# Side-chain swaps in a nanobody designed against a CpsD/CapB family kinase

The target was a CpsD/CapB family tyrosine-protein kinase from a Chloroflexota bacterium.

Target sequence: MHQVQSVPWHEVIGINGQFGLPTQVLDACRSTSLRIGGPRLTTVGVTSAIRGEGRSMVAQALALIQANDYRRRVVLLELDLENPALAEQLRLAARPGLAELAQGSSAMSEVLQPFGPRLAAITAGASLPAAGAGILEQLRGGVLRAVQQEADVVVMDLPPLITSPYGRQAAQMAEQLVMVIRAGITPLPRVKEAIDSVSPAPAILLNGVHSSLPRWMQTLLSV

Starting nanobody (numbered sequentially along the chain): DVQLQESGGGSVQAGGSLTLSCTASGLMIIFNLLGWYRQAPGKERELIATIAYNGRTNYKDSVQGRFIITRDNTGDNTKSTVTLQMNRLKPEDTAVYYCNTKPGLWSGDTWGQGTRVTVSS

Predicted complex (target, then binder):
């Protein structure tokens, strides 16, 4: 339970009858949001080097912050086409979603699913693993621009940069990138490889910070 | 933004046919669900048919099998022509017919001016 003395807004924001996100995640995401543009942010991608880093949780937190703190209309867009989880996490329909929008079989109004005040999501939809390149081409060809016209901010839940064949390509669509790292767990060579694979360098968000964090990593956070 | 222009209404005897047309234009029209509503005198406006970019349709039960909606997407994805072929018309089909689209979640619907269809006994 998050009856913490410092962040009451997360306690009043329900997601389809679920409680909000952990206070620590919200606080880190609030700080990150300021660093990447705050109320001027228009498109942000949330990624990681490898799976299991907390990307979807961070993407949801950034969406909540933009909607609640800045009162902006936010679309949370699922681009992890190989391992979609957003529908289950938000208790939304898994389809129609991005795959159906890209194919033309569903319209924008059919794929946008509200999950809170000023918050809507587009799930991956019924994507087959082999369809990812085509969906990314359609995103570049106009689907992303159409999504951007629906909201003040698009938050993209991206696939991982290293372990997904589509990671770098999907990341190129975001104006700002946030890379989630499990502090003390994610292998440092993987982190470096991921940072080096994108330009400009992503904003770093550490998940699971504890007192044993190496000094050099603490310094990286201050950049 | 989306612009809708309707045509094709008029009067016909019961059992006859009419074709309505709607030209929809907009920068991202291919992502818009397009459709037809109707409003009979003294009644609420009701949805009768929709069509997505790739031709997927949905019909109200009372017109299923008699009405055919089609969509022709021309040019570079900025124009669609939606056609409603209305067959075996009944006096109950008398209404003002409106072309409609809803571009997304937070925008209101876009409506044509309406075209009157009268089916006489």
């Amino acid at each position: 339970m998050h009856q913490v003395q410092s962040v009451p807004w997360h306690e009043v924001i329900g997601i389809n009858g679920q409680f909000g996100l952990p206070t620590q995640v919200l606080d880190a995401c609030r700080s990150t949001s300021l660093r990447i543009g705050g109320p001027r942010l228009t498109t942000v991608g949330v990624t990681s080097a490898i799976r299991g880093e907390g990307r979807s949780m961070v993407a949801q937190a950034l969406a909540l912050i933009q909607a609640n703190d800045y009162r902006r209309r936010v679309v949370l867009l699922e681009l992890d086409l190989e391992n979609p989880a957003l529908a289950e996490q938000l208790r939304l329909a898994a389809r129609p979603g991005l795959a159906e929008l890209a194919q033309g079989s569903s319209a924008m109004s059919e794929v946008l699913q509200p999950f809170g005040p000023r918050l809507a999501a587009i799930t991956a939809g019924a994507s087959l693993p082999a369809a990812g390149a085509g969906i990314l081409e359609q995103l570049r060809g106009g689907v992303l621009r159409a999504v951007q016209q629906e909201a003040d901010v698009v938050v993209m839940d991206l696939p991982p940069l290293i372990t997904s064949p589509y990671g770098r390509q999907a990341a190129q669509m975001a104006e700002q990138l946030v890379m989630v790292i499990r502090a003390g767990i994610t292998p440092l060579p993987r982190v470096k490889e991921a940072i080096d694979s994108v330009s400009p360098a992503p904003a770093i968000l550490l998940n699971g910070v504890h007192s044993s964090l190496p000094r050099w990593m603490q310094t990286l956070l201050s950049v | 933004d989306v612009q809708l222009q309707e045509s094709g209404g008029g009067s016909v005897q019961a059992g006859g046919s009419l074709t309505l047309s709607c030209t929809a234009s907009g920068l991202m029209i291919i992502f818009n669900l397009l459709g037809w509503y109707r409003q009979a005198p003294g009644k609420e406006r009701e949805l009768i048919a929709t069509i997505a970019y790739n031709g997927r349709t949905n019909y109200k039960d009372s017109v299923q099998g008699r009405f055919i909606i089609t969509r022709d997407n021309t040019g570079d994805n900025t124009k669609s022509t939606v056609t409603l072929q209305m067959n075996r018309l009944k006096p109950e089909d008398t209404a003002v017919y409106y072309c409609n689209t809803k571009p997304g979640l937070w925008s209101g619907d876009t409506w044509g001016q309406g075209t009157r269809v009268t089916v006489s006994s």

All structures and effects on binding were computed rather than measured.

## Phe31Tyr

Binder Phe31, in CDR1, lay against target Leu101, Gly142, Val143 and Ala146 and shared a backbone hydrogen bond with Met108. Its replacement by tyrosine was expected to enhance affinity, and this candidate became the current lead. Tyr31 kept every contact except Leu101. The added hydroxyl had no evident partner in this model, so the contacts did not explain the gain.

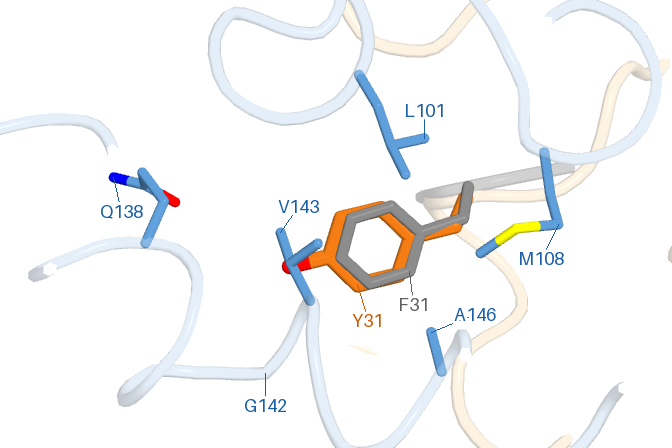
Phe31Tyr, with the old side chain in gray, the new one in orange and target residues, including Leu101, Met108, Val143 and Ala146, in blue. Throughout, dashed lines are the polar contacts of just the one model drawn; the description keeps to bonds found in a majority of the models.

## Gly108Pro

Binder Gly108, in CDR3, had no lasting contact with the target. With proline there, computed binding went up, and the swap was carried forward. Pro108 also stayed clear of the target, but binder Tyr31 gained a hydrogen bond to the backbone of target Val143. Binder Trp106 added contact with target Val74 and a backbone hydrogen bond to Glu150, while binder Leu27 left target Gln149. Proline may have stiffened the loop in a favorable shape.

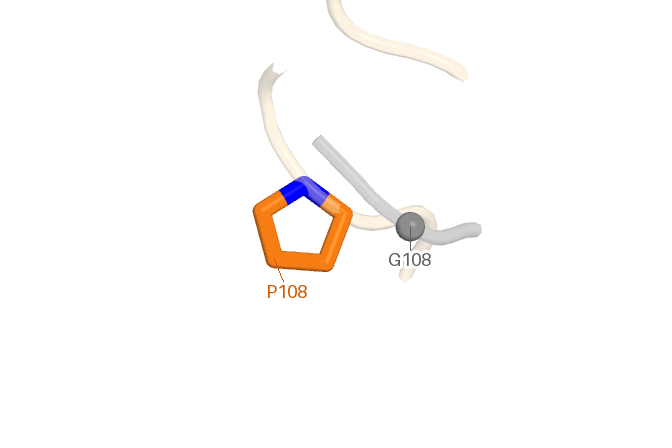
Gly108Pro, with no target residue near enough to be drawn.

## Tyr31Ile

Binder Tyr31 touched target Gly142, Val143 and Ala146 and hydrogen-bonded to the backbones of Met108 and Val143. The modelled interaction got weaker with isoleucine, and tyrosine was retained. Ile31 kept the Met108 bond and contacted Leu101, Met108 and Ala146, while neighboring CDR1 contacts shifted. The shorter, branched side chain apparently could not reach Gly142 and Val143, and it had no hydroxyl to offer.

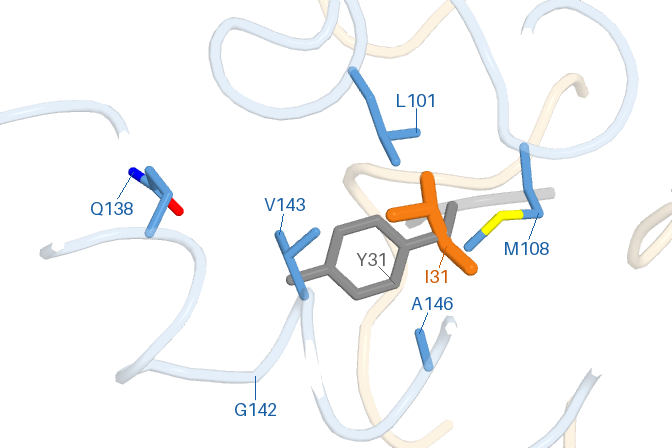
Tyr31Ile beside target Leu101, Met108, Gly142, Val143 and Ala146.

## Lys102Val + Leu105Lys

In CDR3, binder Lys102 rested on target Ser109, while binder Leu105 met target Leu112 and Pro114 and made a backbone hydrogen bond to Glu150. The double swap was predicted to be severely damaging and was dropped. The nanobody could not be placed reliably, leaving its new contacts unknown. A charge on the nonpolar Leu112 and Pro114 patch was a plausible cause, although neither swap was tested alone.

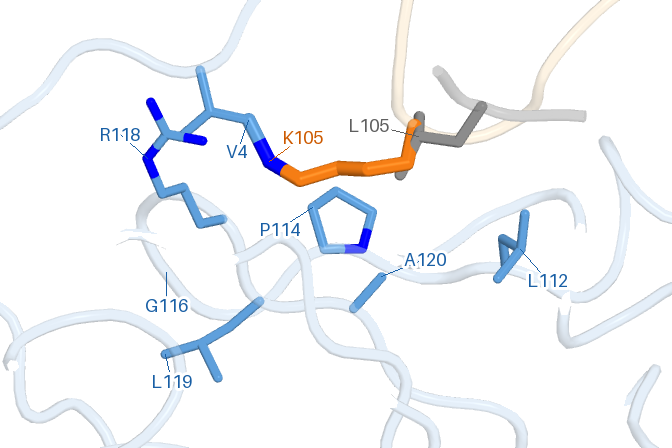
Leu105Lys with target residues including Leu112, Pro114, Arg118 and Ala120.

## Asn58Ser + Gly104Pro

Binder Asn58 (CDR2) only grazed target Glu110, and binder Gly104 (CDR3) brushed target Met108, Ser109, Leu112 and Glu150. Computed binding went down sharply, so the current lead stood. Ser58 had no persistent contact, and Pro104 merely skimmed Glu150. Binder Tyr31 and Tyr53 lost hydrogen bonds to target Val143 and Gly104, respectively, and binder Ala52 left target Ser106. Proline may have distorted a closely fitting turn, but its effect was not isolated.

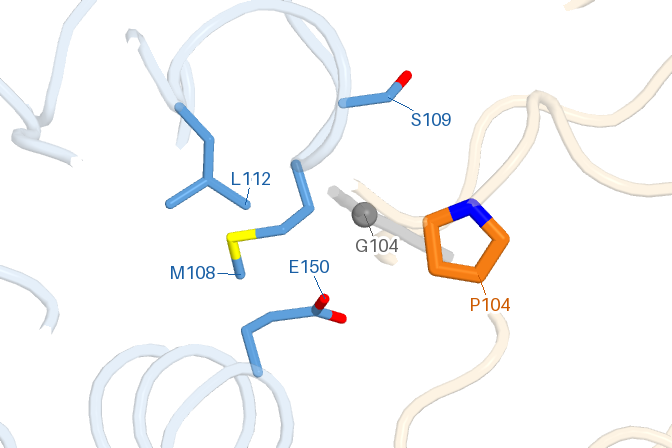
Binder Gly104Pro near target Met108, Ser109, Leu112 and Glu150.

## Tyr31Asn

Asparagine replaced binder Tyr31, which covered target Gly142, Val143 and Ala146. This swap was expected to reduce affinity greatly and was not kept. Asn31 retained the Met108 bond, touched target Leu101 and hydrogen-bonded to its backbone, but gave up all three of tyrosine's packing contacts. Binder Leu33 also lost target Ala107 and Glu110. A small polar group was probably a poor substitute for a ring on this mostly nonpolar surface.

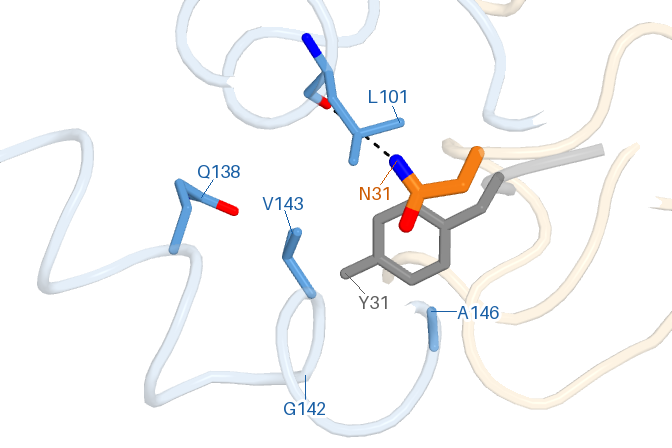
Tyr31Asn with target Leu101, Gly142, Val143 and Ala146.

## Leu34Met + Ala52Pro

Binder Leu34 (CDR1) made no consistent target contact, whereas binder Ala52 (CDR2) sat against target Ser106. Together the swaps were predicted to be advantageous, and both entered the current lead. Met34 remained off the interface, and Pro52 touched target Ser105 as well as Ser106. Binder Tyr53 and Arg56 lost hydrogen bonds to that target loop, and binder Asn54 lost its packing there. Proline may have improved the fit or rigidity of CDR2, though methionine could also have contributed from within the fold.

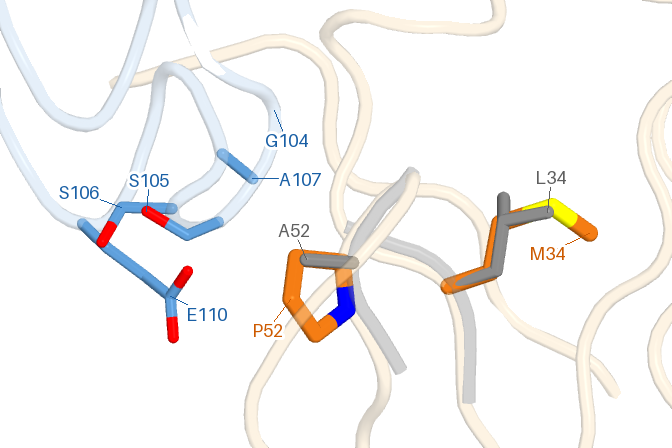
Ala52Pro + Leu34Met, shown with target Gly104, Ser105, Ser106, Ala107 and Glu110.

## Asn58Asp

Binder Asn58 had only a glancing contact with target Glu110. Aspartate was predicted to be tolerated but brought no clear gain, and the current lead was unchanged. Asp58 formed no stable contact, suggesting that this position was peripheral.

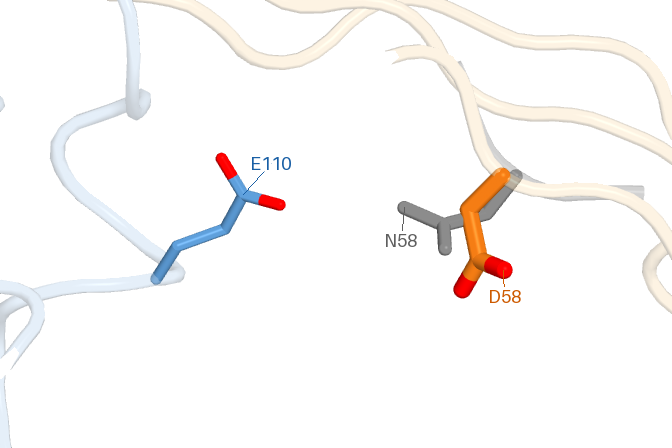
Asn58Asp and target Glu110.

## Leu33Arg

Binder Leu33, in CDR1, leaned on target Ala107 and Glu110. With arginine, the modelled interaction got much weaker, and leucine stayed. Arg33 formed a salt bridge with Glu110 but lost Ala107. Although some contacts appeared elsewhere, binder Lys102 left target Ser109, and binder Trp106 lost target Val74 and its bond to Glu150. The ion pair probably could not repay the cost of fitting a long, charged side chain into this space.

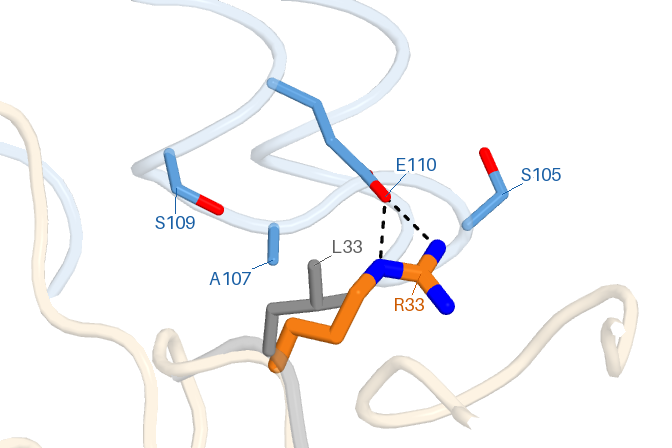
Leu33Arg beside target Ser105, Ala107, Ser109 and Glu110.

## Leu105Pro

Binder Leu105 spanned target Leu112 and Pro114, with its backbone bonded to Glu150. Proline was expected to reduce affinity and was not adopted. Pro105 touched only Leu112. Binder Trp106 and Ser107 also lost their backbone bonds to Glu150, although binder Gly104 gained one, and Trp106 left target Val75. Proline lacks an amide hydrogen and restricts the backbone, which likely disrupted the loop's hold on the glutamate.

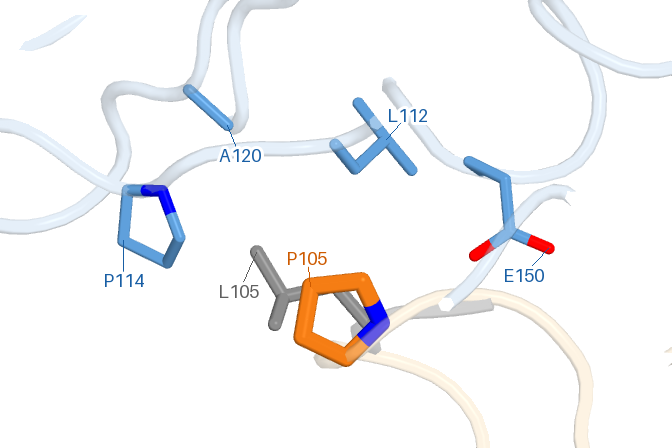
Leu105Pro with target Leu112, Pro114, Ala120 and Glu150.

## Tyr31Phe + Pro52Asn

In the current lead, Tyr31 contacted target Leu101, Gly142, Val143 and Ala146, and binder Pro52 lay on target Ser105 and Ser106. Computed binding went down steeply with the two swaps, and neither was kept. Phe31 lost Leu101 and the hydrogen bond to Val143, while Asn52 exchanged packing on Ser105 for a bond to its backbone. Binder Trp106 and Ser107 lost their backbone bonds to target Glu150. Removing the hydroxyl, the rigid proline ring or both could have been responsible.

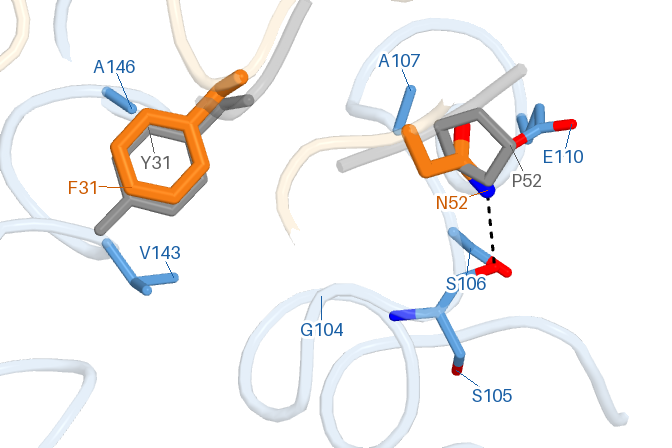
Tyr31Phe + Pro52Asn with target residues including Ser105, Ser106, Val143 and Ala146.

## Asn54Asp

Binder Asn54, in CDR2, made a backbone-to-backbone hydrogen bond with target Gly104. Aspartate left the modelled interaction essentially unchanged and was not carried forward. Asp54 kept the bond, and binder Pro52 added contact with target Ala107. A main-chain interaction presumably depended little on which of these similar side chains was present.

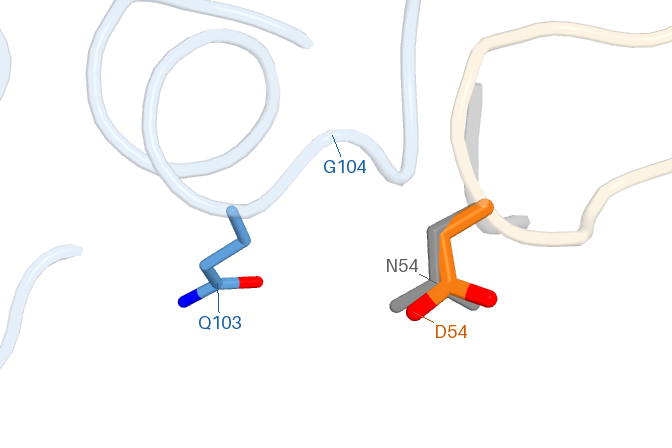
Asn54Asp next to target Gln103 and Gly104.

## Tyr31Val

Valine took the place of binder Tyr31, which reached from target Leu101 to Gly142, Val143 and Ala146. The swap was predicted to be damaging, so the current lead kept tyrosine. Like isoleucine, Val31 contacted Leu101, Met108 and Ala146 and preserved the Met108 bond, but lost Gly142 and Val143. Binder Met28 picked up those two residues, apparently without making up for the missing ring and hydroxyl.

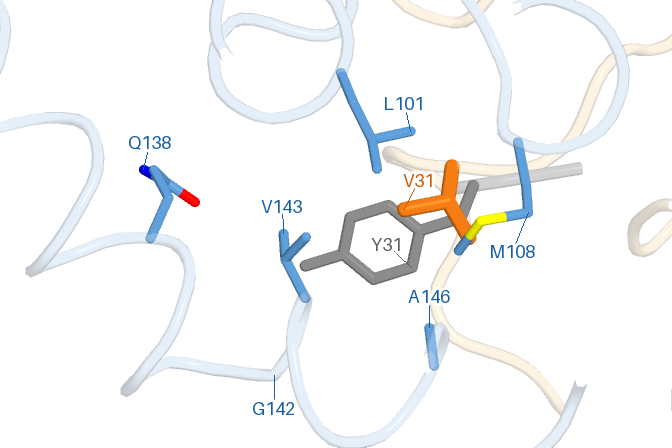
Tyr31Val among target Leu101, Met108, Gly142, Val143 and Ala146.

## Met28Asn

Binder Met28, in CDR1, lay along Arg145 and Ala146 of a target helix. Computed binding held about level with asparagine, and the current lead remained. Asn28 kept Ala146, lost Arg145 and hydrogen-bonded to target Gln149. The new polar contact may have offset the lost packing.

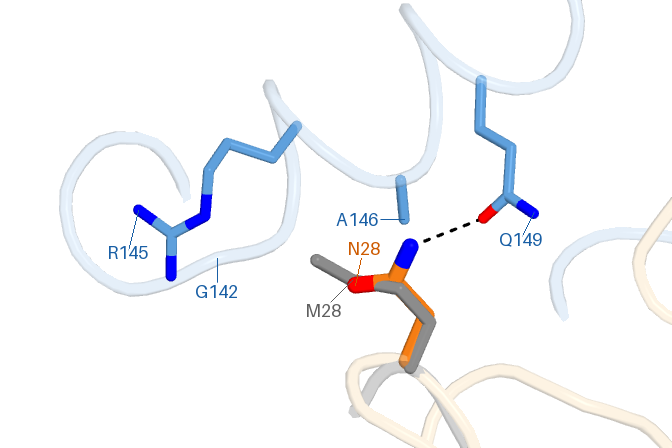
Met28Asn with target Gly142, Arg145, Ala146 and Gln149.

## Ser107Gly

Binder Ser107, in CDR3, hydrogen-bonded to target Glu150 through both backbone and side chain. The modelled interaction got weaker with glycine, and the candidate was set aside. Gly107 held no lasting contact. Despite a few new contacts elsewhere, binder Trp106 lost target Val74 and Leu119, and binder Lys102 lost target Ser109. Removing the hydroxyl and adding flexibility probably loosened the loop.

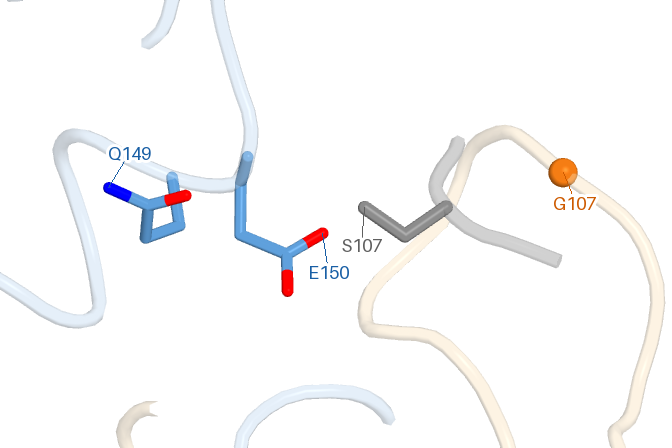
Ser107Gly near target Gln149 and Glu150.

## Phe31Tyr + Leu34Met + Ala52Pro + Gly108Pro

The best design overall carried these four swaps. Its interface was modelled with confidence, and its predicted binding was far stronger than that of the starting nanobody.

Final sequence: DVQLQESGGGSVQAGGSLTLSCTASGLMIIYNLMGWYRQAPGKERELIATIPYNGRTNYKDSVQGRFIITRDNTGDNTKSTVTLQMNRLKPEDTAVYYCNTKPGLWSPDTWGQGTRVTVSS

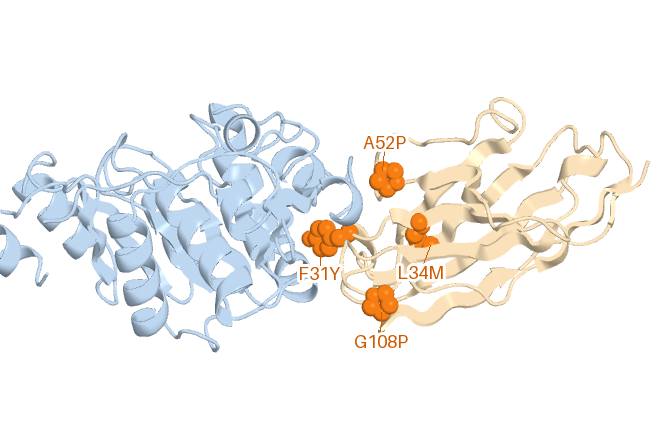
The whole final complex, with the target in pale blue, the binder in pale orange and the side chains that differ from the start as orange spheres.

## What the predictions favored

In CDR1, the predictions favored tyrosine at binder position 31, covering target Gly142, Val143 and Ala146 and bonding to the backbones of Val143 and Met108. Phenylalanine, isoleucine and valine fared less well, and asparagine much less. At binder position 33, leucine on target Ala107 and Glu110 was strongly preferred to arginine, despite the latter's salt bridge.

In CDR3, the favored arrangement placed nonpolar Leu105 on target Leu112 and Pro114. Binder Trp106, which was never varied, lay across target Arg73 to Val75, Arg118 to Ala120 and Ala151. The backbone of binder residues 105 to 107 and the Ser107 hydroxyl held target Glu150.

Proline was favored at binder position 108 and, together with Met34, at 52, but was disfavored at 105, where the backbone bonded to the target. Binder positions 28, 54 and 58 accepted the polar swaps tried singly, without clear gain. The predictions argued against shrinking residue 31, placing arginine at 33 or disturbing the bonds to target Glu150, and against the pairs Lys102Val + Leu105Lys and Asn58Ser + Gly104Pro.